# Design review: an antibody Fv against THEM4

The starting design was an antibody Fv modelled against the strands and adjoining loops of the acyl-coenzyme A thioesterase THEM4. All structures here were predicted, and every verdict on binding was computed from them, not measured.

Target sequence: MKTLNKDYQSTFLQSVFDVTVHLNGDVLEADVTFHAKHEGPPGHAHGGSIATVLDEMMGTLAWASGHKAVAGRLSVDYRQPVPLEVPHRVTCRIDERRGRKVFISADLLGPEGQVRAQSEGIFFDLGEDFHALREKAEAARQDTA

Starting design: VH: QVQLQQSGPELVRPGASVKMSCKASGYTFTDYVMHWVKQRPGQALEWIGMILPTRDFSTLNQKFRGKATLNVDKSSNTAYMQLSSLTSEDSAVYYCARSGGSVGYWGQGTTLTVSS VL: DIQMTQSPASLSASVGETVTITCRASENIKNLLTWYQQKQGKSPQLLVYNVNNLAEGVPSRFSGSGSGTQFSLKINSLQPEDFGGYFCQHMWVYYTTFGGGTKLEVK

The two are predicted to dock like this:
């Protein structure tokens, strides 16, 4: 198992969450710990924090696998509460590629083997269209400066 | 009460395959991963892999890639392990386990004997 | 992968003696260290979890200690039922590794 280069991790993920990402073939795994700033229910991670980490990990796997993709759909099943300050693990894999669609699933696992949350996502590989999107965004920022 | 009930002993020929089972009760089967462990007579425990019951997804120890296949049947709360291309080195007791932190639930073991 | 080195591999002792078994992890595993007892022909039984917490029903003559990479299981005043196998285990969320085991035999 190999720690993933920071170039594959978003600035958003790195600045908000305590996450270390590992790539093992076509499976992405990550160590994650939620802290007080991620709290939802007392002593536990907010569902939005959980969803963000799962979405970011699935997106990271898509990019690390050569897909310049954006999320089209995210589904999260919250199965057990996630206590703060307790190390967790995300496992993430590509289930299927179908045209431009990349189907990805992820699981958040607790230290005693608990299945805390599960997600599925459909990611759309933009290919050449991603470059055009990035150019439009860069132009828009310069217009407002 | 958490219980892991494993299938009975197996006597098989080299080159064959075998499938053994681990039936879980006393907890929600899909809420926890399941581990498989090998122990040859008089030897240390050896981790084979784990399976995530909700997705039938598994991670294997590199040593067991191509040797072991892990599956589940959620409707019967049963985990399965298949071992292929059997040799005498595969003769061992095999355990399923749900363990970590303050919990240590193990099946009774399935003895596999591979004899020519 | 993390490797667990357990010592000694075998140990002879008399009833009433105090013995210590050690495990070394190849890297820092914090407090993620578990001890099991395994009697011959039986599945492992949980003794100590998270380094120093006794499992339910485990006698107080058992104690665990250590942190980081060095861990010990101590058995004070051995009883006849304490002879058998002992294993350490590192369990980190997604995989596990075992020490090589210690066979504790009556002298």

Numbering runs sequentially along each chain, and binder residues are marked VH or VL. CDR-H1 made backbone hydrogen bonds with target Gln80, Gly113 and Val115. In CDR-H2, VH Arg55 formed salt bridges with target Asp107 and Glu120. CDR-H3 lay beside target Glu112, while CDR-L3 rested on target Pro87, Arg89, Leu109 and Gly110.

## 1. VH G101L

Carrying VH G101L, the modelled complex appeared less stable than the starting design, which remained the current lead. Leucine only grazed target Glu112, as glycine had, so the added bulk in CDR-H3 found nothing to pack against. Elsewhere, VL Val93 lost contact with target Arg89 and picked up Gly113.

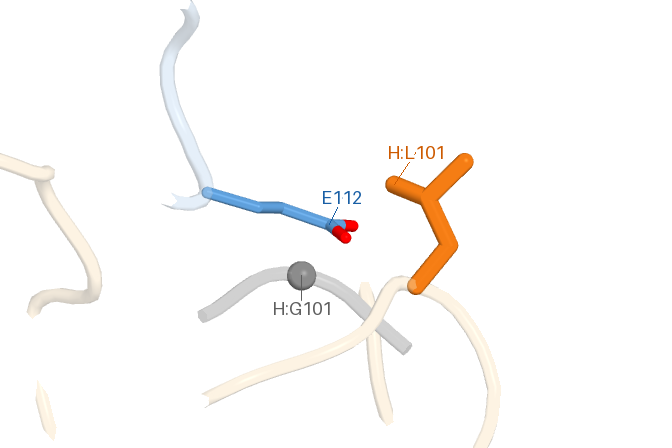
VH G101L beside target Glu112, with the old side chain gray, the new one orange and target residues blue. These views use one predicted model apiece and draw its polar contacts as dashes; the text follows the consensus of the predictions, so the two can differ.

## 2. VH R55S + VL M91L

The predicted effect of VH R55S + VL M91L on binding was strongly negative. The variant could not be placed reliably on the target and was dropped. Besides its salt bridges, VH Arg55 had hydrogen-bonded to the backbone of target Ala106 and Ser119, whereas VL Met91 had only brushed target Pro111. Serine has neither arginine's reach nor its charge, making it the likelier cause, although neither change was tested alone.

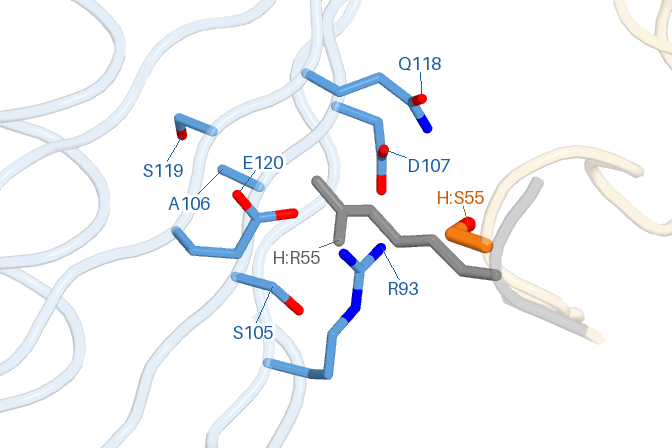
VH R55S superposed near target Arg93, Ala106, Asp107, Ser119 and Glu120.

## 3. VH S99D

When VH S99D was applied, predicted binding fell sharply, and the change was discarded. Serine had made only glancing contact with target Glu112, and the aspartate variant had no dependable bound position. Repulsion between neighbouring carboxylates is a plausible explanation.

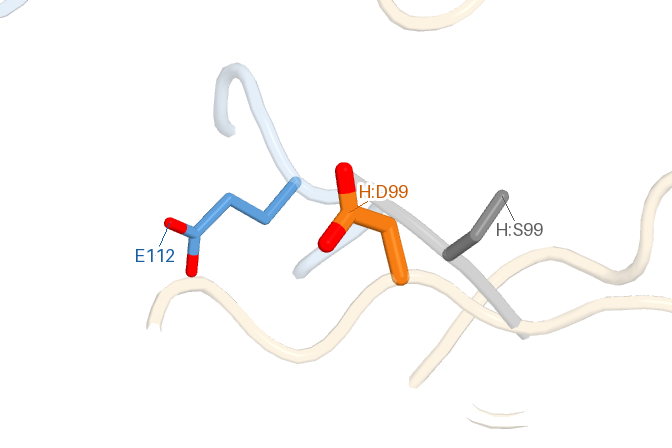
VH S99D beside target Glu112.

## 4. VH F57L

With VH F57L, the modelled complex appeared more stable, and this variant became the current lead. Leucine lay against target Arg93 just as phenylalanine had, while VH Arg55 stopped packing against target Gln118. An aromatic ring seemed unnecessary at this CDR-H2 position, but the contacts do not explain the gain.

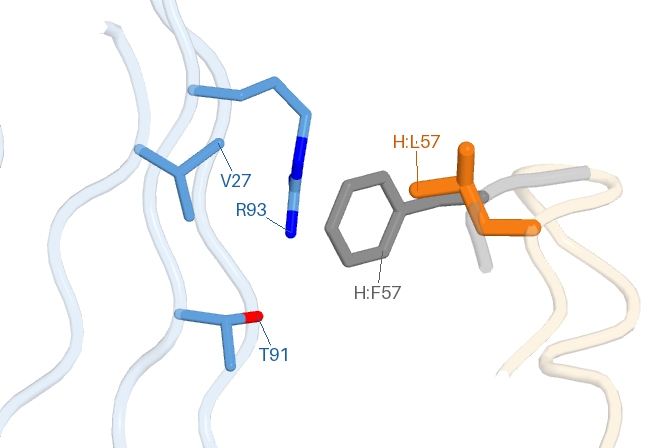
VH F57L with target Val27, Thr91 and Arg93.

## 5. VH D31S + VH Y32V + VL Y94N

The computed effect of VH D31S + VH Y32V + VL Y94N on binding was positive, and all three were carried forward. In CDR-H1, VH Ser31 gave up aspartate's salt bridge to target Arg79 but kept the backbone hydrogen bonds to Gln80 and Val115. VH Thr30 also lost its bond to target Arg79. VH Val32 retained tyrosine's contact with target Gln114 and added Gly113.

In CDR-L3, VL Tyr94 had rested against target Arg89, Thr91 and Leu109, whereas asparagine hydrogen-bonded to target Glu29. The new packing and polar contact may have outweighed the losses, but no single change can take the credit.

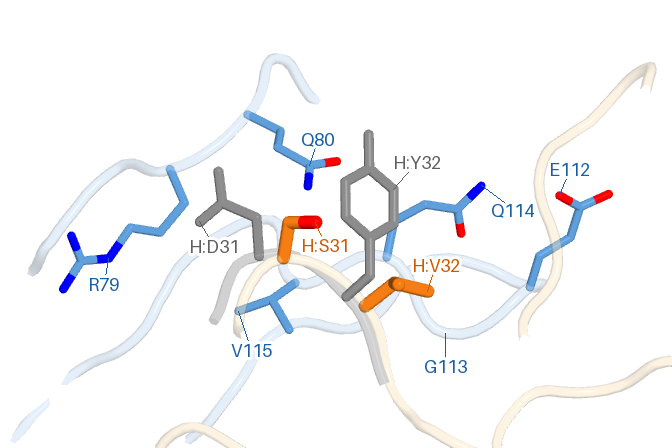
VH D31S + VH Y32V with target Arg79, Gln80, Gly113, Gln114 and Val115.

## 6. VH S31W + VH V32H

Applying VH S31W + VH V32H lowered predicted binding, so the current lead stood. VH Trp31 preserved the backbone bonds and added packing against target Arg79. VH His32, however, merely skimmed target Gln80, Gly113 and Val115, where valine had fitted against Gly113 and Gln114. Losing that fit may have cost more than the tryptophan offered.

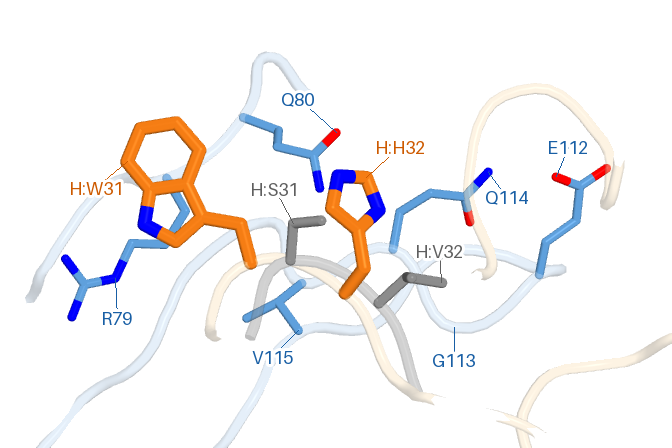
VH S31W + VH V32H with target Arg79, Gln80, Gly113, Gln114 and Val115.

## 7. VH S99A + VL W92F

Carrying VH S99A + VL W92F, the modelled complex appeared more stable than the current lead and replaced it. VH Ala99 touched target Glu112 more lightly than serine had in the previous lead. VL Phe92 kept tryptophan's contacts with target Pro87, Arg89 and Pro111 but released His88, and VL Asn94 gained a hydrogen bond to target Arg89. The smaller ring may have let CDR-L3 settle more favorably, though the alanine could also have contributed.

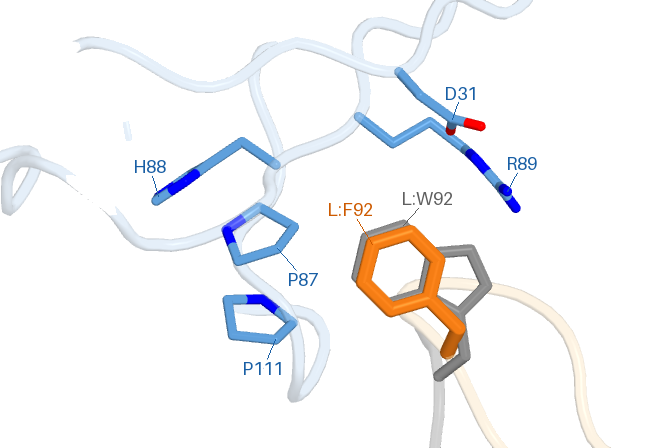
VL W92F with target Pro87, His88, Arg89 and Pro111.

## 8. VH L52R + VH A99T + VH G101R

The predicted effect of VH L52R + VH A99T + VH G101R on binding was severely negative, and none was kept. No trustworthy model of the complex emerged. Previously, VH Leu52 had leaned on target Asp107, VH Ala99 had brushed target Glu112, and VH Gly101 had made a backbone hydrogen bond with that glutamate. Although acidic partners were nearby, the arginines may have been too bulky to use them.

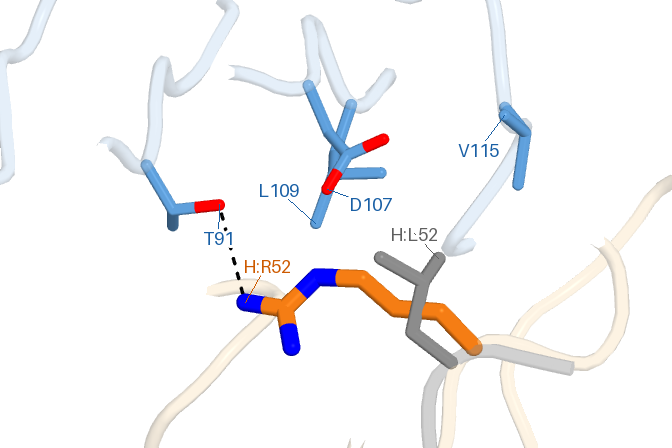
VH L52R with target Thr91, Asp107, Leu109 and Val115.

## 9. VH L57P + VH G100R + VL F92H

With VH L57P + VH G100R + VL F92H applied, expected binding dropped steeply. The variant had no convincing placement and was set aside. In the current lead, VH Leu57 met target Arg93, VH Gly100 grazed target Glu112, and VL Phe92 covered target Pro87, Arg89 and Pro111. Proline restricts the backbone, arginine adds bulk and histidine is more polar than phenylalanine, so any of them could have been responsible.

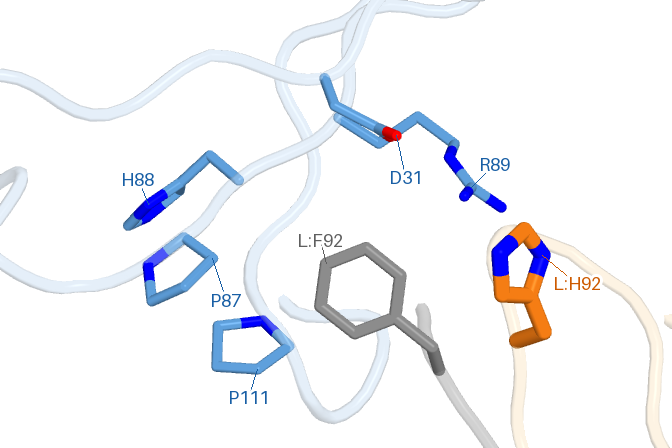
VL F92H superposed near target Pro87, His88, Arg89 and Pro111.

## 10. VH S31H + VH L52M + VH A99K

The modelled complex bearing VH S31H + VH L52M + VH A99K appeared less stable than the current lead, which was retained. VH His31 kept the backbone bonds and added packing against target Gln80. VH Met52 reached target Leu109 as well as Asp107, and VH Lys99 turned a faint contact with target Glu112 into a salt bridge. VH Arg55 also regained target Gln118.

These added contacts do not account for the decline. The cost of ordering flexible side chains, or of stripping water from lysine, may have offset them.

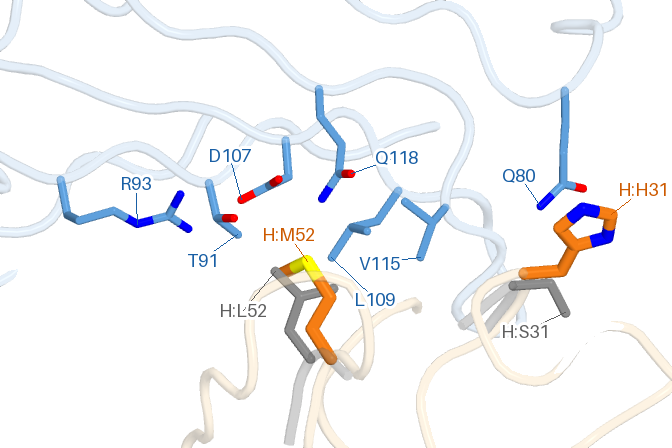
VH S31H + VH L52M with target Gln80, Asp107, Leu109 and Val115.

## 11. VH G100S + VL F92S + VL Y95F

VH G100S + VL F92S + VL Y95F had a large negative effect on computed binding and was not adopted. VH Ser100, like glycine, scarcely met target Glu112. VL Ser92 lost the ring's packing against target Pro87, Arg89 and Pro111. VL Phe95, lacking tyrosine's hydroxyl, lost both a hydrogen bond and packing with target Glu29.

VL Val93 also lost its backbone bond to target Pro111, and VH Leu57 left target Arg93. The pattern suggests that CDR-L3 had loosened.

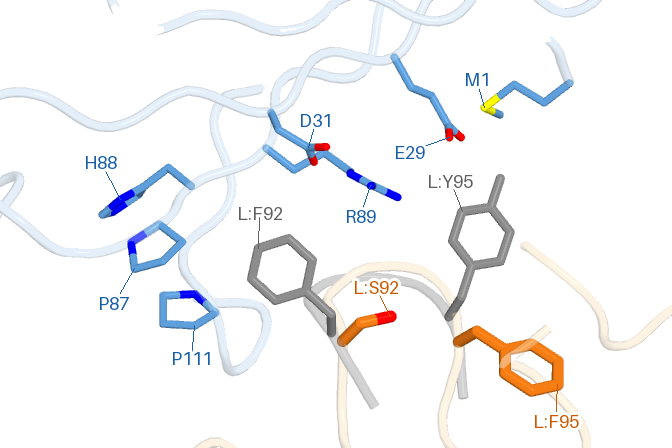
VL F92S + VL Y95F with target Glu29, Pro87, Arg89 and Pro111.

## 12. VH L52Q + VL Y95P

Once VH L52Q + VL Y95P was applied, predicted binding went far down, and the pair was rejected. The bound arrangement was too uncertain to interpret. Glutamine put a polar amide where leucine had rested against target Asp107. Proline removed the hydroxyl that had bonded to target Glu29 and may also have distorted CDR-L3.

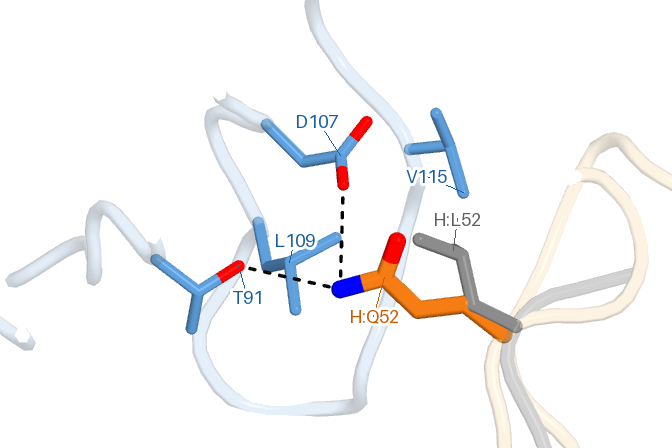
VH L52Q with target Thr91, Asp107, Leu109 and Val115.

## 13. VH L52P + VH G101D + VH S102Y

Carrying VH L52P + VH G101D + VH S102Y, the modelled complex appeared far less stable, leaving the current lead in place. VH Pro52 lost contact with target Asp107. VH Asp101 exchanged the backbone bond with target Glu112 for a salt bridge to Arg116. VH Tyr102 brushed target Glu112, as serine had, and also Pro83.

VL Leu32 gained target Pro111 and VL Phe92 gained target Asp31 and His88, but VL Tyr95 lost its bond to target Glu29. Such widespread differences suggest that the Fv had shifted.

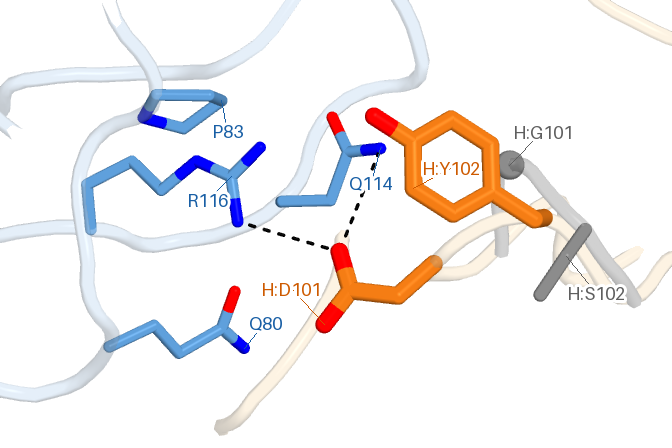
VH G101D + VH S102Y superposed near target Gln80, Pro83, Gln114 and Arg116.

## 14. VH T30V + VH G101S

The predicted effect of VH T30V + VH G101S on binding was strongly negative, and neither was kept. In the current lead, VH Thr30 was again hydrogen-bonded to target Arg79, but valine, which has no hydroxyl, made no lasting contact. VH Ser101 lay against target Pro111 instead of bonding to Glu112, and VL Tyr95 lost its bond to target Glu29. The lost hydrogen bonds probably mattered, though the two changes cannot be separated.

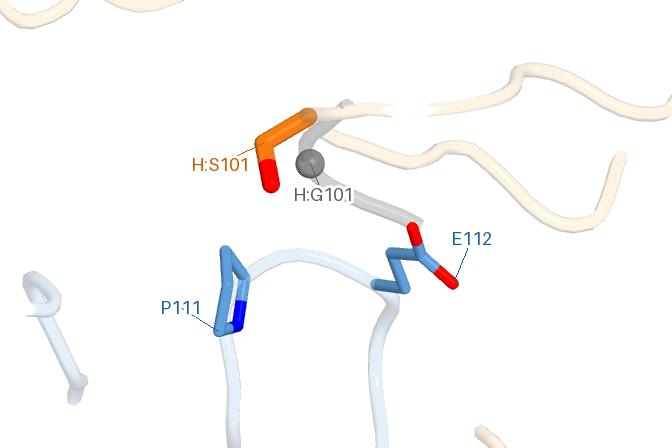
VH G101S superposed near target Pro111 and Glu112.

## The final design

The best design came from step 7 and was predicted to bind far better than the start, with a confidently modelled interface. It carried VH D31S + VH Y32V + VH F57L + VH S99A + VL W92F + VL Y94N.

Final design: VH: QVQLQQSGPELVRPGASVKMSCKASGYTFTSVVMHWVKQRPGQALEWIGMILPTRDLSTLNQKFRGKATLNVDKSSNTAYMQLSSLTSEDSAVYYCARAGGSVGYWGQGTTLTVSS VL: DIQMTQSPASLSASVGETVTITCRASENIKNLLTWYQQKQGKSPQLLVYNVNNLAEGVPSRFSGSGSGTQFSLKINSLQPEDFGGYFCQHMFVNYTTFGGGTKLEVK

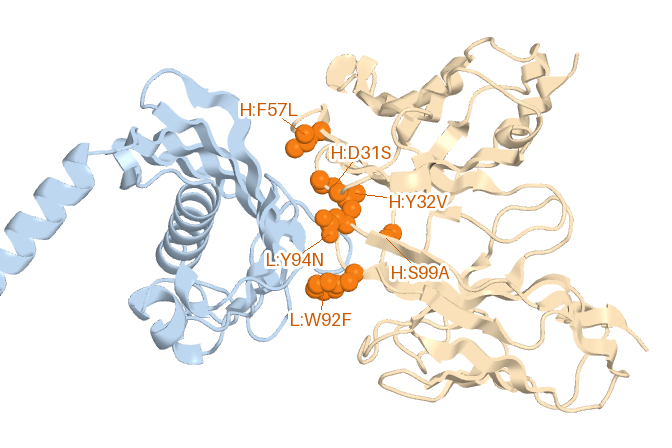
The final complex, with the target pale blue, the binder pale orange and side chains that differ from the start as orange spheres.

## What THEM4 wants from a binder

In CDR-H1, the predictions favored compact VH Ser31 and Val32, backbone pairing with target Gly113 and Val115, and a hydroxyl on VH Thr30 for target Arg79. In CDR-H2, they favored the long, positive VH Arg55 reaching target Asp107 and Glu120, flanked by aliphatic VH Leu52 and Leu57. In CDR-L3, they favored a nonpolar ring, VL Phe92, against target Pro87 and Pro111, with VL Asn94 and Tyr95 donating hydrogen bonds to target Glu29.

CDR-H3 fared best with small residues beside target Glu112, namely VH Ala99, Gly100 and Gly101. Most of these preferences came from combined changes and remain inferences. The predictions argued against bulk or charge at those CDR-H3 positions, new prolines in the contacting loops, and removal of side chains that already had hydrogen-bonding partners.